Interviewer: What is the target, and where does the binder sit on it?

Designer: The target is an isoamylase from the Bacteroidota/Chlorobiota group, possibly just one domain of it. The site spans strands and neighbouring loops, which a 94-residue minibinder meets with two helices.

Interviewer: The target sequence is: MIKKVNKRSSDQVKVTFVLPGDHPHGDEVSVVGDFNNWTPGEHEFVRRSNQTYSTNVMLPEDSRFTFRYYSEEDGWINEEDADDFEQNDFGETDCVVTT

The starting binder is: QSLYEKVEELNSELKKKVREENNKKITNKRSTFIGTIVDFNEEPTEQTFKDLMDSTNELLELIKKEGTKELLKHFYKIIPKAEKLIEEIIKENQ

Structure prediction before any mutation:
Amino acid sequence: MIKKVNKRSSDQVKVTFVLPGDHPHGDEVSVVGDFNNWTPGEHEFVRRSNQTYSTNVMLPEDSRFTFRYYSEEDGWINEEDADDFEQNDFGETDCVVTT
Amino acid sequence: QSLYEKVEELNSELKKKVREENNKKITNKRSTFIGTIVDFNEEPTEQTFKDLMDSTNELLELIKKEGTKELLKHFYKIIPKAEKLIEEIIKENQ
């Protein structure tokens, strides 16, 4: 699930990536994409008080970013609720988030 | 630099050391600790502050019991950084 909040005093959008607390992908999952040079572990999902896992990324508005999730246990995982999907040069599908 | 980016930097620093321990209890408690900072940043209340303080103490005690001396020394360096970040969150909501 993806939540978006526009910051009133800036051209940035807070994008929150959310996984269910009972997701099957283990304790080490991160969001990986254009905004962190496709680097696993940089934006790690952390457990919240509502028993979900989430991570926040501040992104410029009116923009398009590709991403996937990376699980240390299960490898690459896509977000089903992404805004769009793109085929990459390796024959795999990337998720898209727009701001 | 946003407060969310500062929390991510703190998490990255702590996670690097915690992964070296290969201890699932510490890994899970670290995730909870960072999560309470995020909760406090989003909604700075007496309850979210208490949860943050409780999670800090719980992680510290777990590290004392099951962690290495190296991780313990590292976490003592993390605590002042978390305190400074808490102060910034409070100032932003005044």

How do they meet?

Designer: Binder helix 1 runs from target Lys14 toward the acidic loop residues Glu28, Glu44 and Glu72. Helix 2 also reaches target Glu44 and follows Val46 through Ser49. All structures and outcomes here come from computer prediction, with no measurement behind them. Each trial alters the best design so far, called the reference, and is compared with it.

Interviewer: What happens in the first trial, binder Val38 to Arg?

Designer: Predicted binding is weaker. Val38, on helix 2, rests against target Arg48, and the variant cannot be placed reliably on the target. Bringing two positive side chains together is a plausible cause.

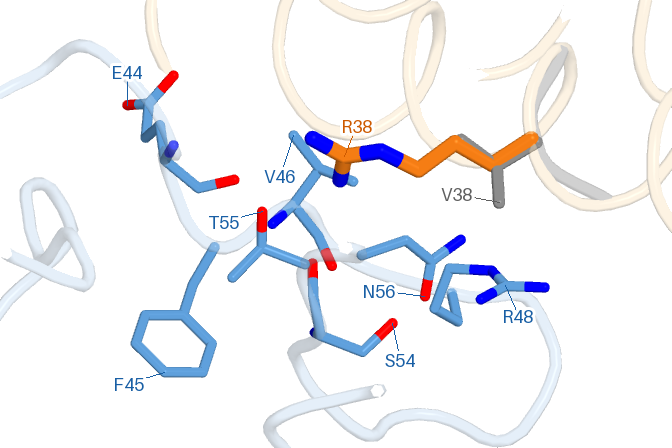
Binder Val38 to Arg is overlaid on the reference pose, with the old side chain gray, the new one orange and target residues, including Val46 and Arg48, blue. Here and below, any dashes link polar atoms that lie close in one sampled model; the text counts only contacts that most of the models share.

Interviewer: And binder Glu42 to Val?

Designer: That is a predicted loss. This helix 2 glutamate forms salt bridges with target Lys14 and Arg48. Valine cannot pair with those charges, which may be why the variant's binding position becomes uncertain.

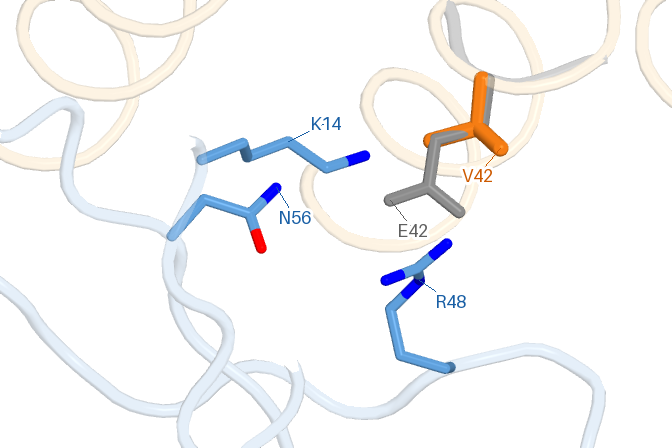
Binder Glu42 to Val is laid onto the reference pose near target Lys14, Arg48 and Asn56.

Interviewer: What about binder Lys15 to Arg together with Thr27 to Arg?

Designer: This is expected to be a much stronger binder, and it becomes the reference. On helix 2, Thr27 only grazes target Glu28, whereas Arg27 lies against it and forms salt bridges with it and target Asp27. On helix 1, Arg15 keeps lysine's salt bridge to target Glu44, while a hydrogen bond to the target's Gly41 backbone gives way to packing. Long, positive side chains appear to suit these acidic loops, though neither replacement can be credited alone.

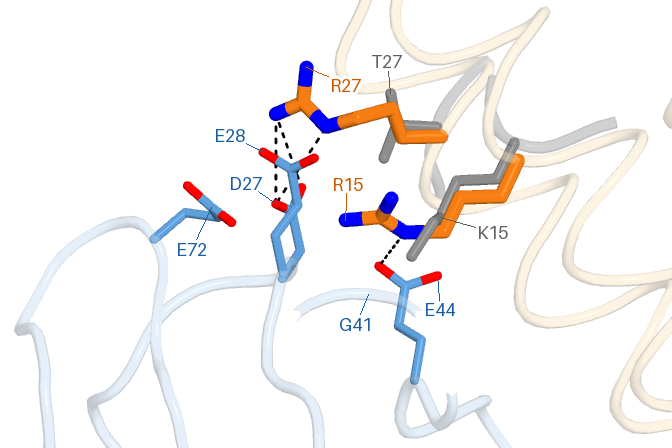
Binder Lys15 to Arg and Thr27 to Arg appear with target Asp27, Glu28, Gly41, Glu44 and Glu72.

Interviewer: How does binder Asp39 to Glu fare?

Designer: It is predicted to be very damaging. Asp39, on helix 2, forms a salt bridge with target Arg48 and hydrogen bonds to the backbone and side chain of target Ser49. Glutamate keeps these and adds packing, so the contacts do not explain the result. Its extra length might strain the fit.

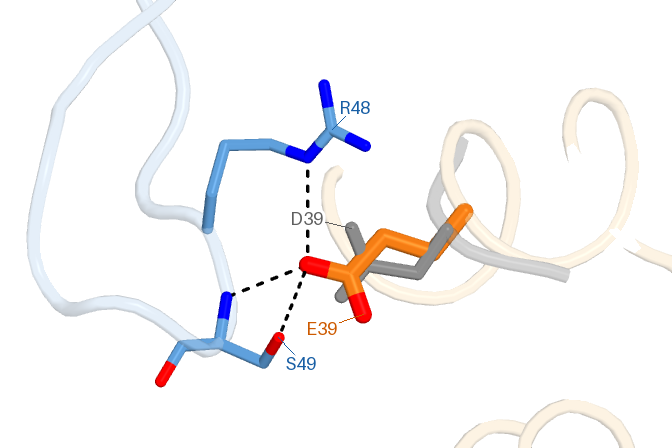
Binder Asp39 to Glu is shown beside target Arg48 and Ser49.

Interviewer: On helix 1, what does Tyr4 to Gln do?

Designer: The variant is expected to be a weaker binder. Tyr4 hydrogen bonds to target Lys14 and leans on both Lys14 and Met58. Glutamine lies against target Asn56 instead, and binder Glu5 and Glu8 lose their packing too. The broad aromatic ring probably helps seat this end of the helix.

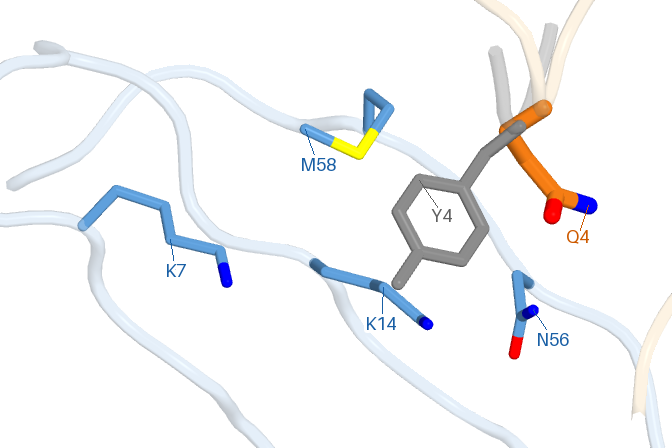
Binder Tyr4 to Gln is drawn with target Lys14, Asn56 and Met58.

Interviewer: And a charge reversal, binder Glu8 to Lys?

Designer: Predicted binding is weaker. Glu8, on helix 1, sits against target His43; lysine does too and adds a hydrogen bond. However, binder Tyr4 leaves target Lys14 and Met58 for Asn56, a shift that may cost more than the new bond provides.

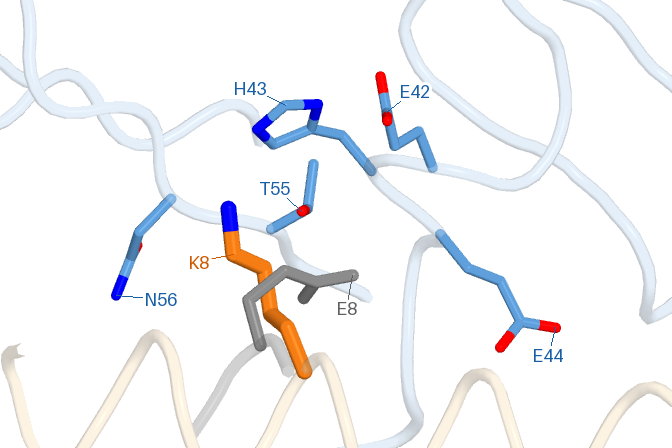
Binder Glu8 to Lys appears near target His43, Glu44 and Asn56.

Interviewer: What comes of binder Asp39 to Arg?

Designer: A large predicted loss, with no dependable arrangement of the complex. Arginine puts a positive charge where aspartate pairs with target Arg48, and is probably too long to reproduce the hydrogen bonds to target Ser49.

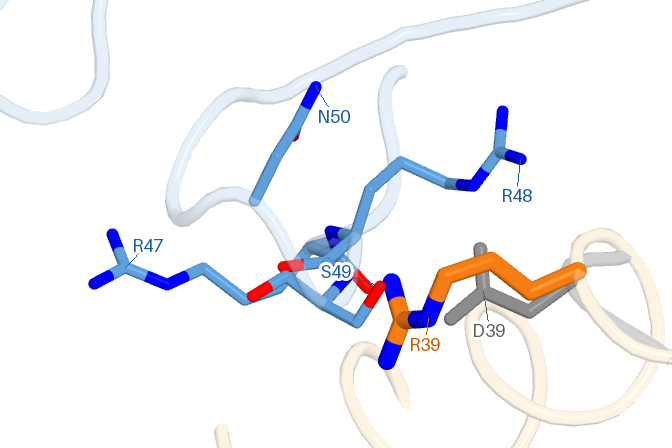
Binder Asp39 to Arg is overlaid on the reference pose by target Arg47, Arg48 and Ser49.

Interviewer: Suppose binder Glu8 to Ala is combined with Arg27 to Ala?

Designer: The pair is predicted to be damaging. Ala8 gives up the packing against target His43 and only brushes the target's Glu42. Ala27 has no lasting contact, so the salt bridges to target Asp27 and Glu28 disappear. Those could account for the loss, but this trial does not separate the replacements.

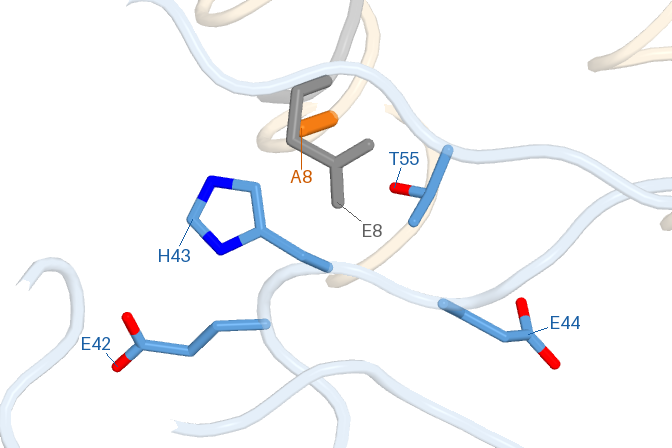
Binder Glu8 to Ala is shown with target Glu42, His43, Glu44 and Thr55.

Interviewer: What about Ser31 to Leu, on helix 2?

Designer: Predicted binding is stronger, and Leu31 joins the reference. Serine hydrogen bonds to the backbone of target Arg47. Leucine bonds to that backbone through its own, while its side chain settles against target Asp27, Glu44 and Val46. It seems to fill space that serine leaves open. Elsewhere, binder Asn11 gains a hydrogen bond to target Glu44, which may contribute.

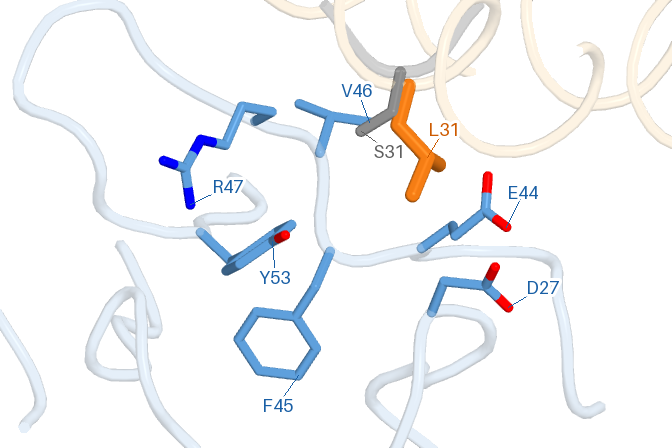
Binder Ser31 to Leu is drawn among target Asp27, Glu44, Val46 and Arg47.

Interviewer: How does binder Asp39 to His compare with that reference?

Designer: It is expected to be a far weaker binder, and its placement is unreliable. Histidine can form hydrogen bonds, but it is bulkier and lacks the negative charge, so it is unlikely to replace aspartate against target Arg48 and Ser49.

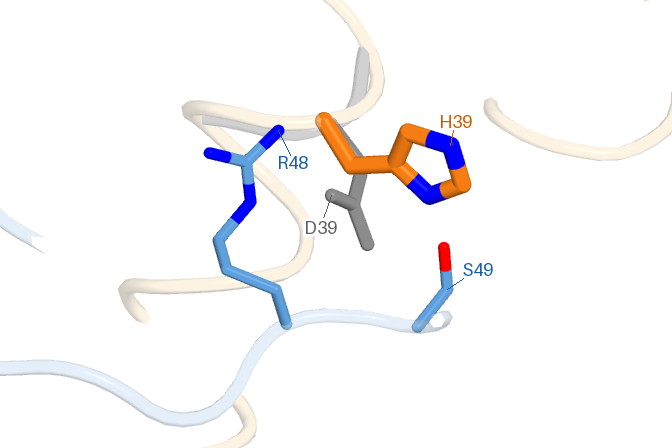
Binder Asp39 to His is laid onto the reference pose beside target Arg48 and Ser49.

Interviewer: And binder Ser2 to Val with Asp39 to Tyr?

Designer: Predicted binding is much weaker, and no convincing complex emerges. Ser2, in a loop, hardly reaches target Met58, whereas Asp39 engages target Arg48 and Ser49 closely. The other replacements at 39 make tyrosine the likelier cause, although valine's part is not isolated.

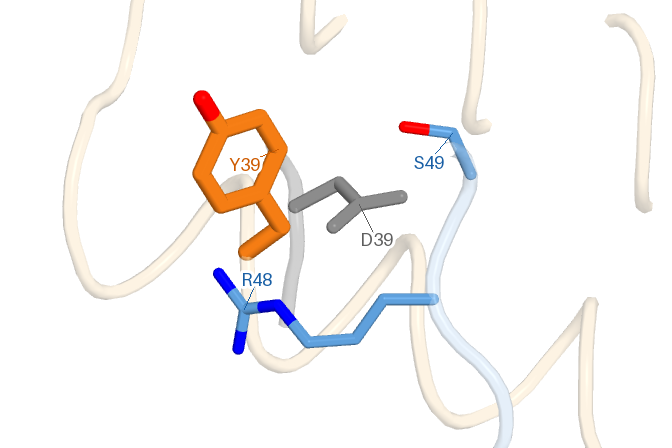
Binder Asp39 to Tyr appears with target Arg48 and Ser49.

Interviewer: What does binder Arg30 to Leu do?

Designer: It brings a large predicted loss. Arg30 reaches from helix 2 to form a salt bridge with target Glu44, and with leucine the binder's position is uncertain. That acidic spot apparently needs a charged partner here, which a shorter, nonpolar side chain cannot supply.

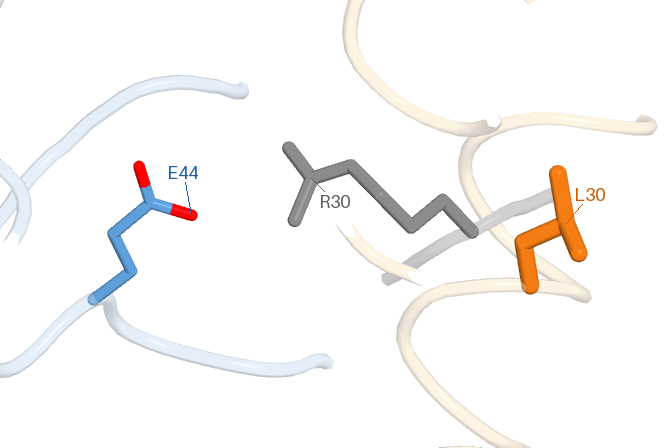
Binder Arg30 to Leu is shown next to target Glu44.

Interviewer: What about binder Glu8 to Ala on its own?

Designer: It is predicted to be advantageous and is carried forward. In the reference, Glu8 touches target His43 and hydrogen bonds to target Thr55; alanine merely skims the target's Glu42. The contacts alone do not explain a gain. Perhaps a small, neutral residue avoids both glutamate's repulsion from the acidic loop and lysine's bulk. The result also suggests that losing binder Arg27 drives the earlier paired loss, though that design lacks Leu31.

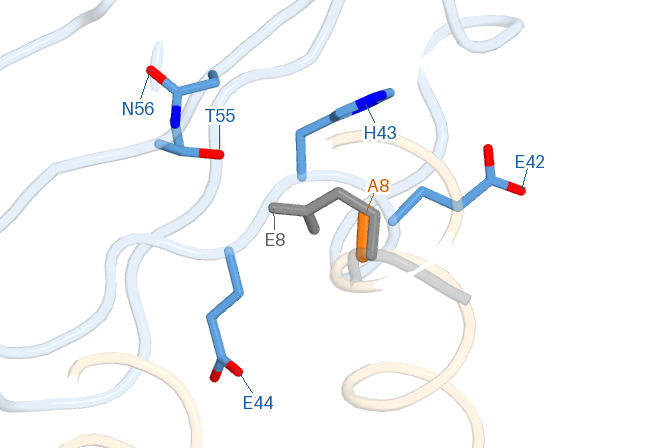
Binder Glu8 to Ala is drawn near target Glu42, His43 and Thr55.

Interviewer: And binder Val38 to Ala?

Designer: That is predicted to be tolerated, with no real change, so the reference keeps valine. Alanine still rests against target Arg48 and adds a backbone hydrogen bond to it. Set beside the arginine trial, this suggests that a compact, uncharged side chain is enough.

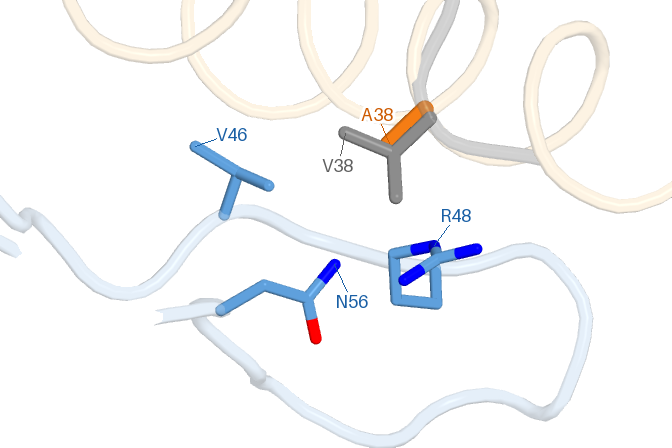
Binder Val38 to Ala appears beside target Val46, Arg48 and Asn56.

Interviewer: How does Asn11 to His, on helix 1, turn out?

Designer: As a predicted loss. Histidine preserves the hydrogen bond to target Glu44 and adds packing there. Helix 2 gains some polar contacts, but binder Arg27 loses its salt bridge to target Asp27, and binder Leu31 comes off target Val46. The larger ring may disturb how the neighbouring helix sits.

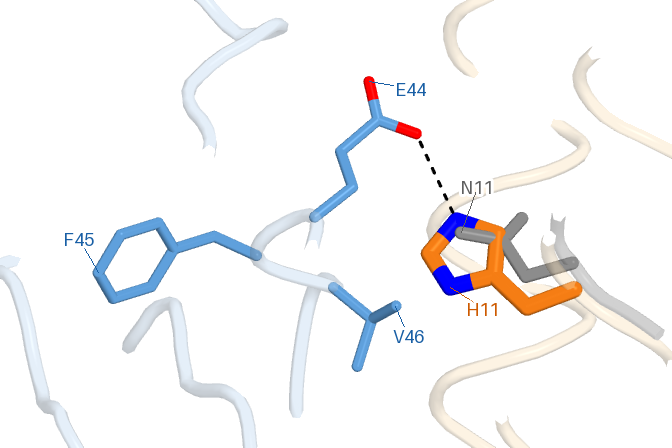
Binder Asn11 to His is shown with target Glu44, Phe45 and Val46.

Interviewer: What happens with Asn28 to Ser, on helix 2?

Designer: Predicted binding is about the same, and the reference stands. Asparagine lies against target Asp27, which serine scarcely reaches. Binder Arg27 also loses its salt bridge to that aspartate, so these particular contacts seem dispensable.

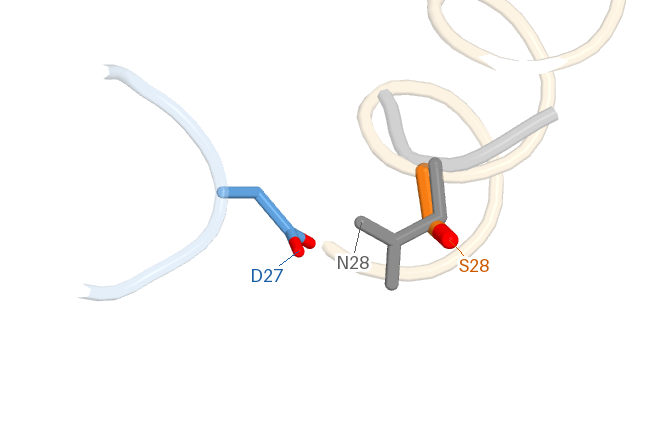
Binder Asn28 to Ser is drawn next to target Asp27.

Interviewer: And Arg19 to Asn, on helix 1?

Designer: The replacement is predicted to be neutral and is not kept. Salt bridges to target Glu28 and Glu72 give way to a hydrogen bond with Glu28. Binder Arg15 picks up a salt bridge to target Glu28, which may compensate.

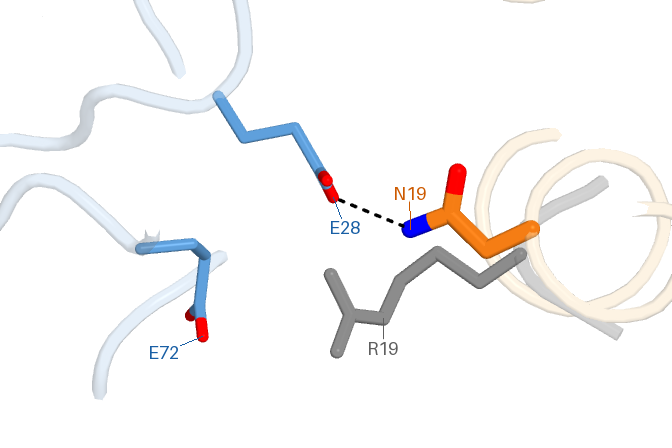
Binder Arg19 to Asn appears with target Glu28 and Glu72.

Interviewer: Which design comes out best overall?

Designer: The one carrying Glu8 to Ala, Lys15 to Arg, Thr27 to Arg and Ser31 to Leu. It is expected to be a far stronger binder than the starting design, and its interface is predicted with confidence.

Its sequence is: QSLYEKVAELNSELRKKVREENNKKIRNKRLTFIGTIVDFNEEPTEQTFKDLMDSTNELLELIKKEGTKELLKHFYKIIPKAEKLIEEIIKENQ

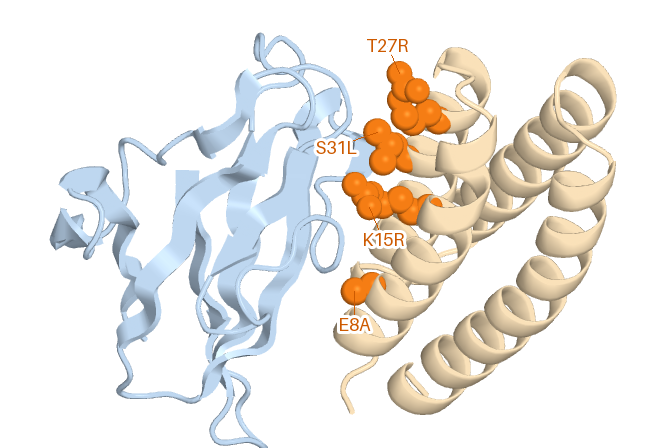
The whole final complex shows the target in pale blue and the binder in pale orange, with side chains that differ from the start as orange spheres.

Interviewer: So what does this target want from a binder?

Designer: The predictions favor matching charge at both ends of the site. The target's acidic loops suit arginines at binder positions 15, 27 and 30, with the most direct evidence for Arg30. The basic end, around target Lys14 and Arg48, suits binder Glu42 and especially Asp39, where even glutamate is a large predicted loss.

For shape, they favor binder Leu31 against target Val46, an aromatic side chain at binder position 4, alanine at 8 and a compact, nonpolar residue at 38. Binder positions 19 and 28 each accept a smaller polar residue. The predictions argue against positive charge facing target Arg48, nonpolar replacements at binder positions 30 and 42, and lysine at 8 or histidine at 11, where an added local contact comes with lost contacts elsewhere.